User: What chemical problem does a minibinder face on this STAS domain-containing protein from Gammaproteobacteria?

The target is: MAKNSKKNKSTAQDITIDCGDLLDISMVNEINQKLKESLSAGRDISINISNIERIDTAGAQMLCAFYQDAKSKKIKCEWTPPSGIFSKSIEQLGLSEHLEIPATS

The starting binder is: NEEEEYDLDELLRLMEEAEDELDEEEEEEIMRLMRRAWKNTFIDYFGLDEDEISEEISEFIERLARAPFEAQKKKVRQARERRR

Predicted starting complex, target first:
């Protein structure tokens, strides 16, 4: 079994939060809990949005609240290159600039 | 029980299909829905009452609610340039 030893000693390591494939009303509370807990650690955060196959406004809104919270706490938050579906939805909402979403790779 | 006041995905679809910028009445209606949706998100995220939303968060909500209109206007303008 893999151990959690990397989490104990990382001074330069990001906390990685995987949003999975569904960032919608069915999953938003679970993902939000992980995001809020990551802010308590005070380390930089990497958010995996590369596998998203469905996102609705609830998911997008939760990410914006999290991102604003991270900025107010001066925690760096980086996004993995987004899935095509994520990029399209966030662009339709006009949120790409506000979230600083990188280009789809 | 479902909340029917959150039909934002349908409104965004209508904005996506529009060939012209939205008129003033359409924009105001969507803005009201977007502000409410964003306010509820921040209330849930921070565990606040509605009247506990700070001026900073209120200003952010306004920007977030307006962002889709800015994106739609840009999209319509770009589509017209391609069809000239």
């Amino acid at each position: 079994m893999a151990k959690n030893s990397k989490k104990n000693k990382s001074t330069a390591q990001d906390i990685t939060i995987d949003c999975g494939d569904l960032l919608d009303i069915s999953m938003v509370n679970e993902i939000n809990q992980k995001l809020k807990e990551s802010l308590s650690a005070g380390r930089d955060i990497s958010i995996n949005i590369s596998n998203i196959e469905r996102i609705d406004t609830a998911g997008a809104q939760m990410l914006c609240a999290f991102y604003q919270d991270a900025k107010s706490k001066k925690i760096k938050c980086e996004w993995t290159p987004p899935s095509g579906i994520f990029s399209k939805s966030i662009e339709q909402l006009g949120l790409s600039e506000h979230l600083e979403i990188p280009a789809t790779s | 029980n479902e909340e029917e006041e959150y039909d934002l995905d349908e409104l965004l679809r209508l904005m996506e299909e529009a060939e012209d910028e939205l008129d003033e009445e359409e924009e105001e209606e969507i803005m009201r829905l977007m502000r409410r949706a964003w306010k509820n998100t921040f209330i849930d995220y921070f565990g606040l009452d509605e009247d506990e939303i700070s001026e900073e968060i209120s200003e952010f909500i306004e920007r977030l609610a307006r962002a889709p209109f800015e994106a739609q206007k840009k999209k319509v303008r770009q589509a017209r340039e391609r069809r000239r």

Reply: The site is mostly helical and mixes greasy side chains with polar and charged ones. A binder must cover the former without stranding the latter away from water or a hydrogen-bond partner. Every structure and outcome here is computed, and nothing is measured in a lab. Each candidate is compared with the baseline, the best design so far.

User: What does D9E+Y45F do? Binder Asp9 rests on target Thr57. Binder Tyr45 touches target Asn32, Lys36, Ala65, Phe66 and Asp69, hydrogen-bonding to Asp69 and, through backbone, to Lys36.

Reply: It is predicted to weaken binding. No reliable pose emerges, so the new contacts are unknown. Removing the tyrosine hydroxyl or lengthening the acid could be responsible.

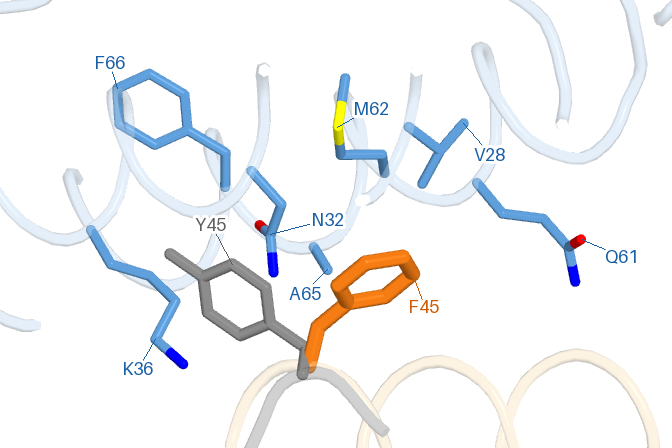
Y45F near target Asn32, Lys36, Ala65 and Phe66, with the old side chain gray, the new one orange and target residues blue. The close-ups each come from a single predicted structure, whose polar contacts are dashed; a bond that most other predictions lack is treated as absent in the text.

User: And D9T+W38H? Besides Asp9, this replaces binder Trp38, which lies against target Gln61, Cys64 and Leu95.

Reply: The pair comes out behind in the prediction, with its placement uncertain. Histidine is smaller and more polar than tryptophan and may cover that patch poorly, though Asp9 changes too.

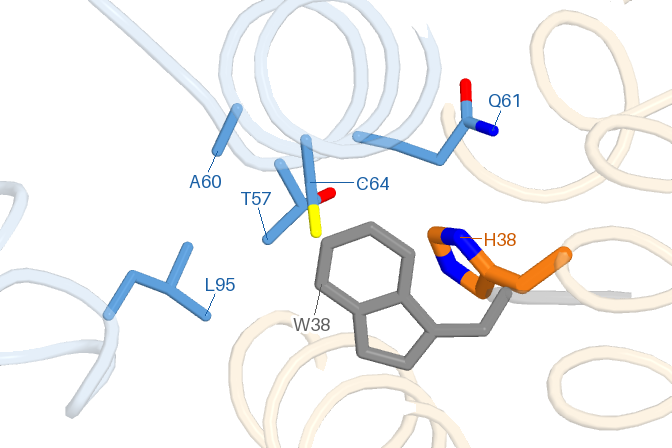
W38H beside target Gln61, Cys64 and Leu95.

User: In E16N+A67E+P68D, binder Glu16 hydrogen-bonds to target Gln92, while Ala67 and Pro68 meet target Gly94 and Leu93.

Reply: These changes are predicted to destabilize the complex, and no dependable arrangement is found. Two acids beside a leucine and a glycine would plausibly lose water without gaining charged partners.

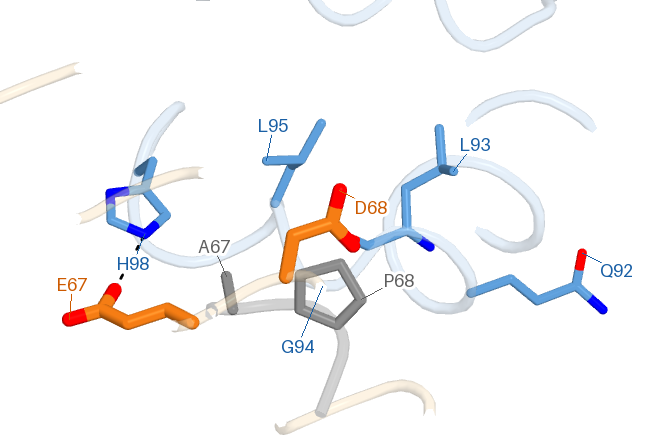
A67E and P68D near target Leu93, Gly94 and Leu95.

User: How about F46Y+A67S? Binder Phe46 leans on target Asp69, and Ala67 on target Gly94.

Reply: Predicted binding is essentially unchanged, so the baseline stays. Tyr46 hydrogen-bonds to the side chain and backbone of target Asp69. Ser67 keeps Gly94 and bonds to target His98, but binder Pro68 loses target Leu93. The new bonds may merely repay the cost of displacing water.

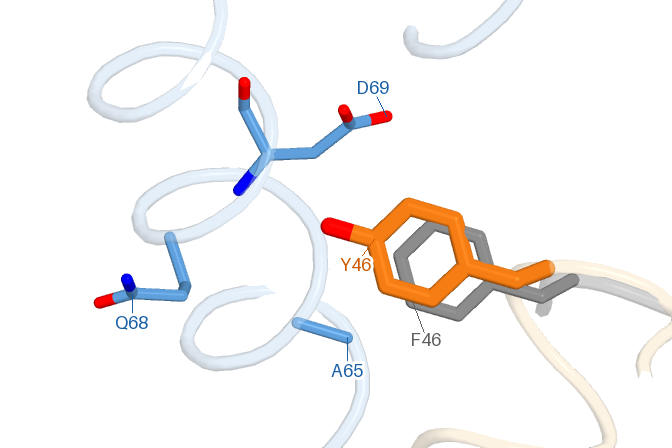
F46Y with target Ala65, Gln68 and Asp69.

User: Y45S+A67E+P68D replaces the binder ring spanning target Asn32, Ala65 and Asp69, plus the two residues at target Gly94 and Leu93. What happens?

Reply: Binding is predicted to weaken, and the pose is unresolved. Serine cannot cover what tyrosine does, but the two acids may be enough to explain the loss.

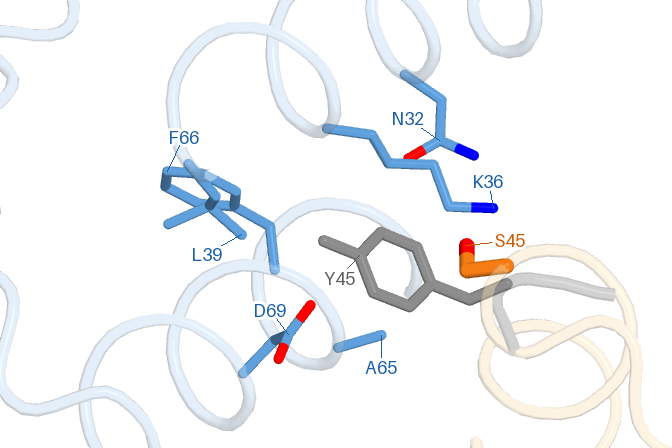
Y45S laid onto the baseline pose, near target Asn32, Lys36, Phe66 and Asp69.

User: What of T41E+F46K? Binder Thr41 touches and hydrogen-bonds to target Gln61, and Phe46 contacts target Asp69.

Reply: This candidate falls behind in the prediction, without a trustworthy pose. Lysine could in principle pair with Asp69, but perhaps glutamate is too long to reproduce threonine's close fit.

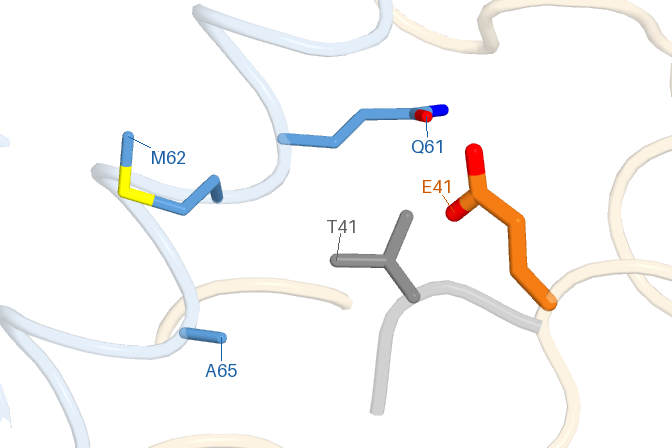
T41E laid onto the baseline pose, beside target Gln61, Met62 and Ala65.

User: Consider D44Y+A67T+P68K. Binder Asp44 only grazes target Lys36, while Ala67 and Pro68 sit on target Gly94 and Leu93.

Reply: Together they are predicted to destabilize the complex, leaving the docking unclear. A branched residue may crowd Gly94, and a charge may suit Leu93 poorly.

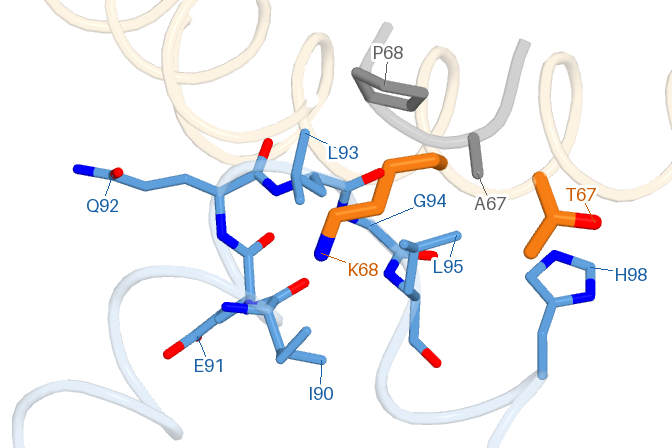
A67T and P68K laid onto the baseline pose, near target Leu93, Gly94 and His98.

User: And A37V+E56L+A67L? Binder Ala37 and Glu56 brush target Gln61 and Gln68 respectively, and Ala67 meets target Gly94.

Reply: The trio is predicted to weaken binding, and no convincing pose forms. Greasy side chains cannot hydrogen-bond to those glutamines, and leucine may be too bulky against Gly94.

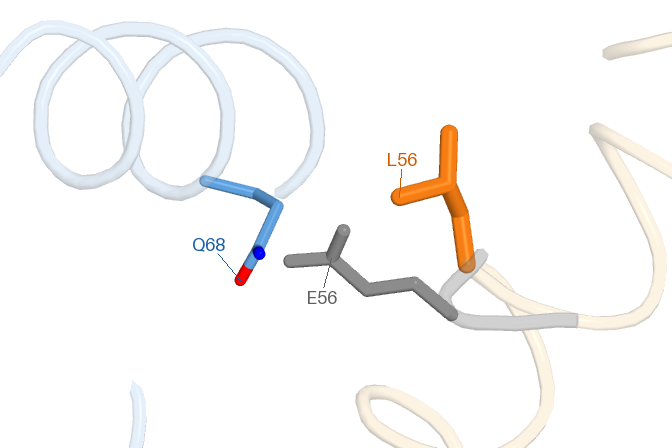
E56L laid onto the baseline pose, next to target Gln68.

User: L12I+F46L+L64N alters binder Leu12 on target Leu93, Phe46 on target Asp69, and Leu64 on target Cys64 and His98. How does it fare?

Reply: It comes out behind in the prediction, with contacts too uncertain to read. Asparagine is the likeliest suspect, since it alone turns a nonpolar contact polar.

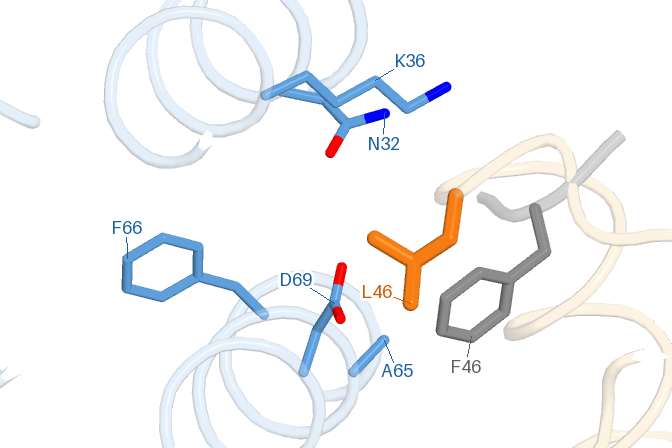
F46L near target Ala65, Phe66 and Asp69.

User: What about W38H+F60H+P68K? Binder Trp38 covers target Gln61, Cys64 and Leu95, Phe60 lies on target Gln68, and Pro68 on target Leu93.

Reply: The complex is predicted to be destabilized, and the binder finds no clear position. Three nonpolar contacts become polar at once, probably reducing the benefit of burying them.

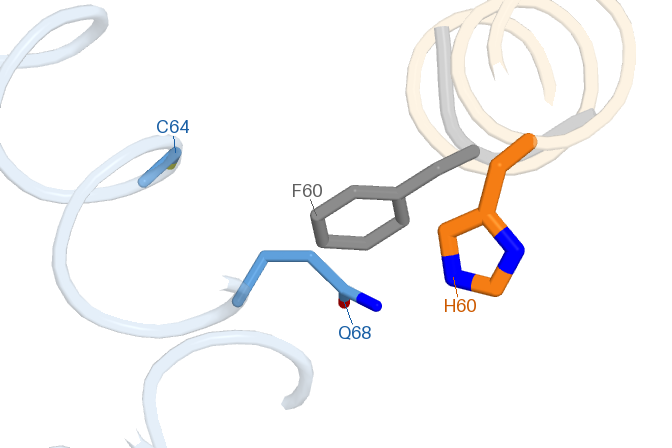
F60H laid onto the baseline pose, by target Cys64 and Gln68.

User: D9H+L64Q involves binder Asp9 at target Thr57, and Leu64 at target Cys64 and His98. What is the result?

Reply: It is predicted to weaken binding, again without a credible pose. An amide may be a poor substitute for leucine here. All three replacements of Asp9 have also lost, though never alone.

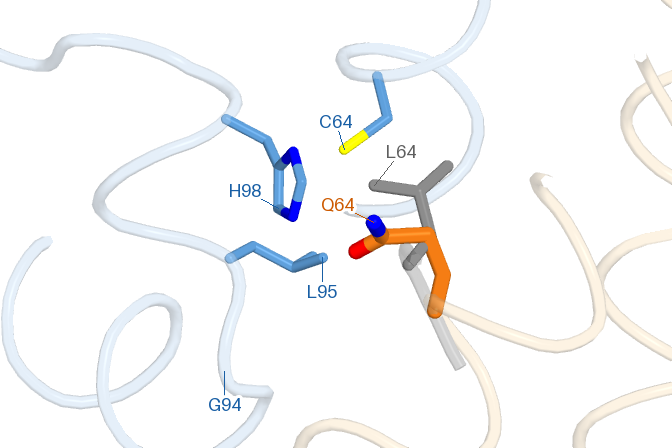
L64Q among target Cys64, Gly94, Leu95 and His98.

User: And I43R+Q72V? Neither binder Ile43 nor Gln72 has lasting contact with the target.

Reply: This pair comes out ahead in the prediction and becomes the baseline. The new residues make no consistent contact either. Elsewhere, binder Asp9 moves near the like charge of target Asp56, and binder Leu12 loosens from target Leu93. These contacts don't explain the gain, which may arise within the binder's own fold.

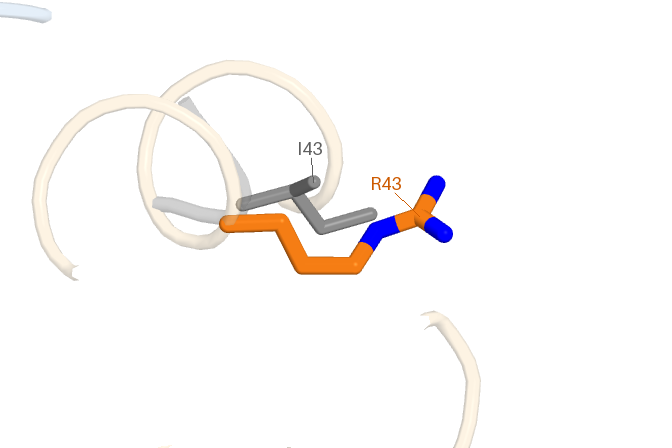
I43R, with no target residue close enough to draw.

User: How does L12I+F60V+A67S compare? Binder Leu12 now just skims target Leu93, Phe60 rests on target Gln68, and Ala67 on target Gly94.

Reply: It is predicted to strengthen binding greatly, and all three changes carry forward. Each new residue keeps its predecessor's contact, so the cause is not evident. Ile12 and Ser67 appeared earlier in candidates that gained nothing, which hints that the smaller Val60 lets the helices settle better, but no variant isolates it.

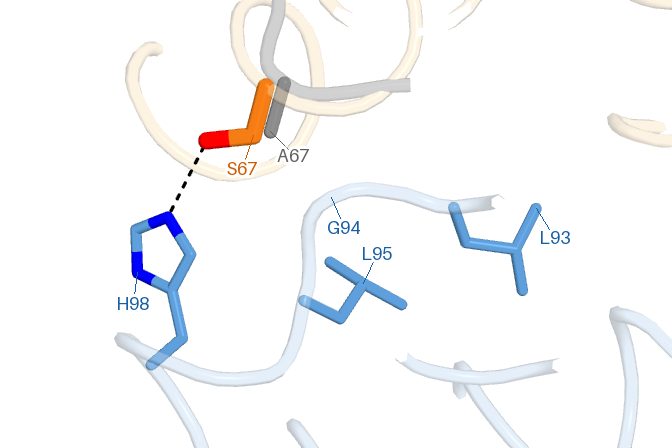
A67S beside target Leu93, Gly94 and His98.

User: In L8F+D44N+A71G, binder Leu8 contacts target Thr57 and Gln61. Asp44 grazes target Lys36, and Ala71 brushes target Gln92, Leu93 and Gly94.

Reply: The prediction puts it far behind. Phe8 keeps both partners, but Asn44 and Gly71 have no stable contacts, and binder Leu64 loses target Cys64. Glycine may loosen the third helix, or the larger ring may shift the binder.

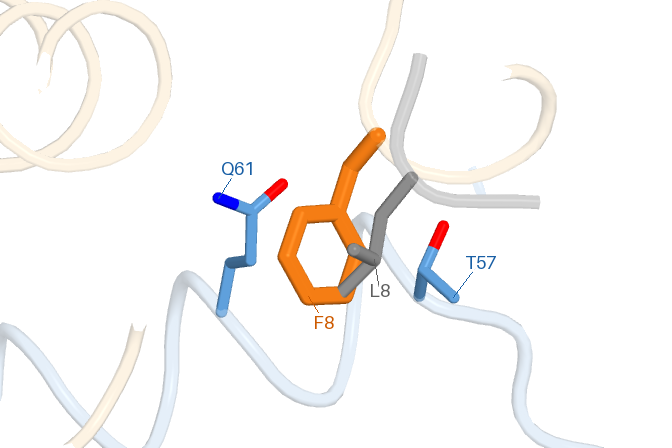
L8F against target Thr57 and Gln61.

User: What does V60I+S67Q do, with binder Val60 on target Gln68 and Ser67 on target Gly94?

Reply: It is predicted to destabilize the complex severely, and no reliable pose remains. Every residue larger than serine tried at binder position 67 has been in a losing candidate, suggesting tight space, although isoleucine may contribute.

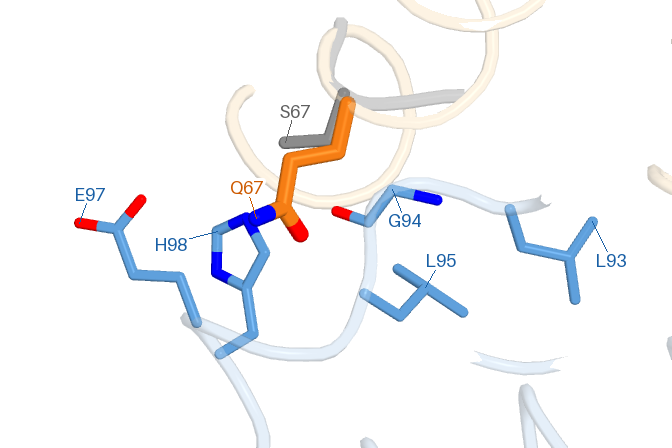
S67Q laid onto the baseline pose, near target Gly94, Glu97 and His98.

User: And A37V+I57L? Binder Ala37 lightly touches target Gln61, as Ile57 does target Gln68.

Reply: These are predicted to weaken binding. Val37 still only grazes Gln61, and Leu57 loses its contact. Binder Tyr45 shifts from target Lys36 toward Val28 and Met62, its backbone bond moving to Asn32, while binder Phe42 leaves target Gln68. Reshaping these peripheral residues may displace the second helix.

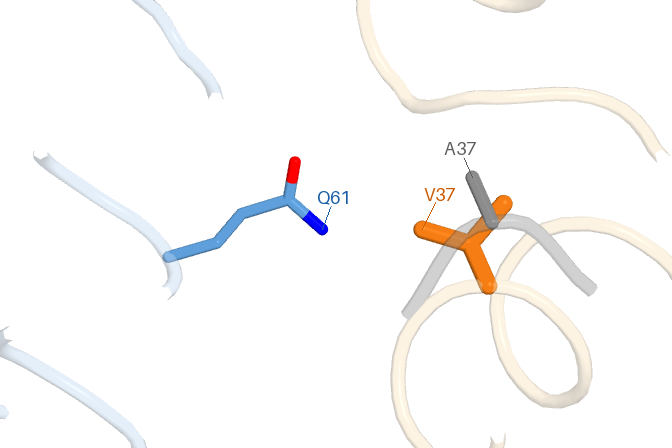
A37V next to target Gln61.

User: What about Y45F+F46L? Binder Tyr45 spans target Asn32, Lys36, Ala65, Phe66 and Asp69, bonding to Lys36 and Asp69, and Phe46 also touches Asp69.

Reply: It comes out about level in the prediction and is not kept. Phe45 moves onto target Val28, Asn32 and Met62, with a backbone bond to Asn32, and Leu46 contacts target Ala65 and Asp69. Binder Phe42 loses target Gln68, and binder Pro68 trades target Leu93 for Leu95. New nonpolar contacts seem to offset the losses, so the hydroxyl is dispensable in this setting.

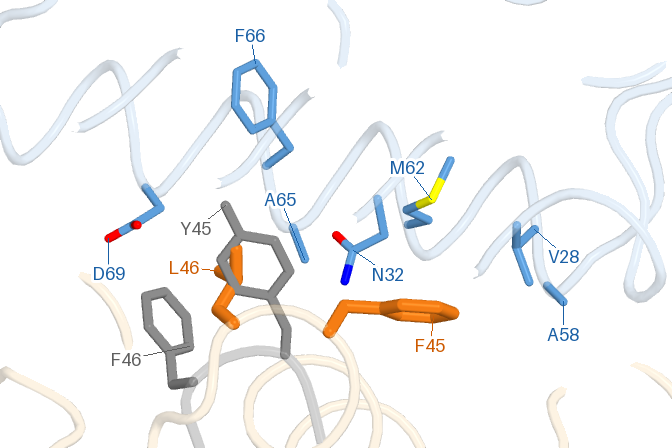
Y45F and F46L near target Val28, Asn32, Met62, Ala65 and Asp69.

User: How about E2P+A37Q+P68M? Binder Glu2 sits in a loop without regular target contact, Ala37 brushes target Gln61, and Pro68 lies on target Leu93.

Reply: The set is predicted to stabilize the complex and becomes the baseline. Pro2 has no steady partner, Gln37 only skims Gln61, and Met68 keeps Leu93. Binder Ser67 gains a hydrogen bond to the backbone of target Gly94. Flexible, nonpolar methionine may help the helix seat there, though the credit cannot be divided.

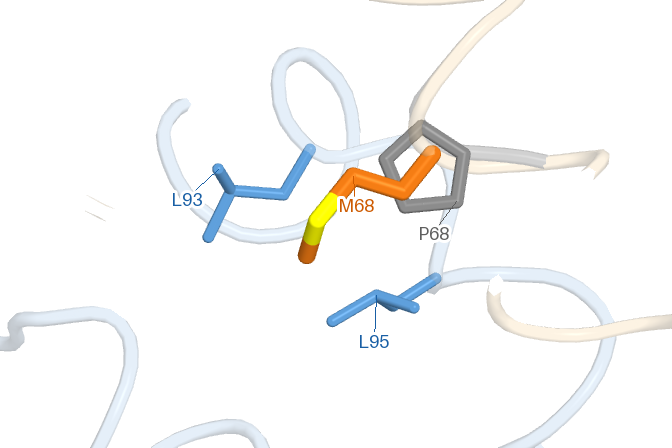
P68M with target Leu93 and Leu95.

User: And Q37N+L64E+K75L? Binder Gln37 and Lys75 graze target Gln61 and Gln92, while Leu64 rests on target Cys64 and His98.

Reply: Binding is predicted to weaken sharply. Yet Asn37 hydrogen-bonds to Gln61, Leu75 settles on Gln92, Glu64 keeps both partners, and binder Arg63 reaches target His98. The cost of partly burying glutamate's charge probably outweighs these additions, consistent with the other polar replacements of Leu64.

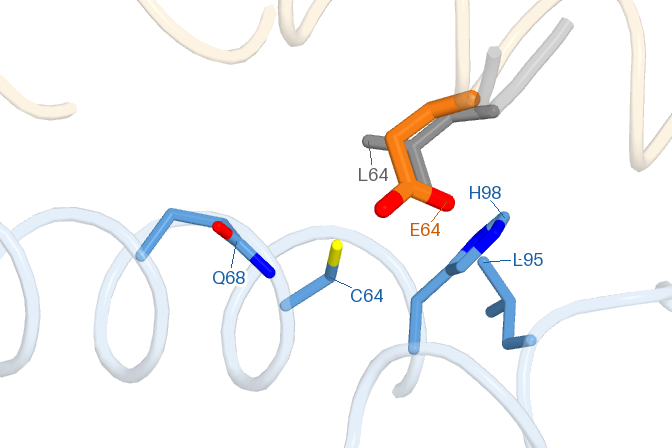
L64E among target Cys64, Gln68, Leu95 and His98.

User: Which design is best overall, and what does this target want?

Reply: The best combines I43R+Q72V, L12I+F60V+A67S and E2P+A37Q+P68M. It comes out far ahead of the start in the prediction, with a confidently modelled interface.

Its sequence is: NPEEEYDLDELIRLMEEAEDELDEEEEEEIMRLMRRQWKNTFRDYFGLDEDEISEEISEVIERLARSMFEAVKKKVRQARERRR

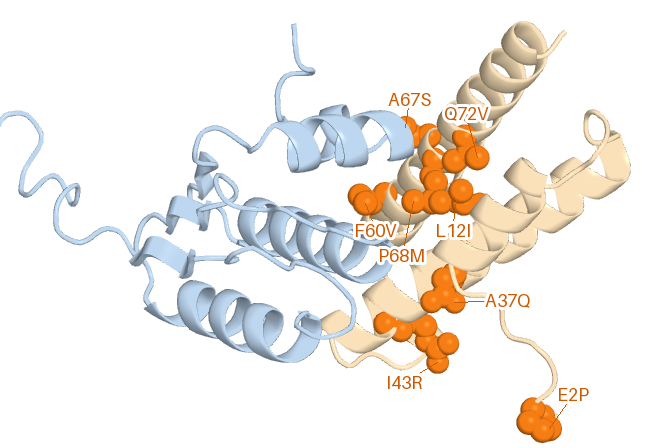
The whole final complex, with the target pale blue, the binder pale orange and side chains that differ from the start as orange spheres.

The predictions favor a nonpolar center, with binder Trp38 over target Gln61, Cys64 and Leu95, and binder Leu64 on target Cys64 and His98. Binder Phe42 covers target Ala65 and Gln68, next to an aromatic ring at binder position 45 and an uncharged, bulky residue at 46. On the third helix they favor compact Val60 at target Gln68, small Ser67 bonding to the backbone of target Gly94, and nonpolar Met68 on target Leu93.

Around these, the favored design keeps binder Leu8 against target Thr57 and Gln61, and hydrogen bonds from binder Asp9 to target Thr57, Thr41 to Gln61, and Glu56 to Gln68.

The predictions disfavor polar replacements at binder positions 38 and 64, anything larger than serine at 67, and charge at 68. Since the changes come in groups, these preferences are inferences, and added hydrogen bonds alone do not ensure stronger predicted binding.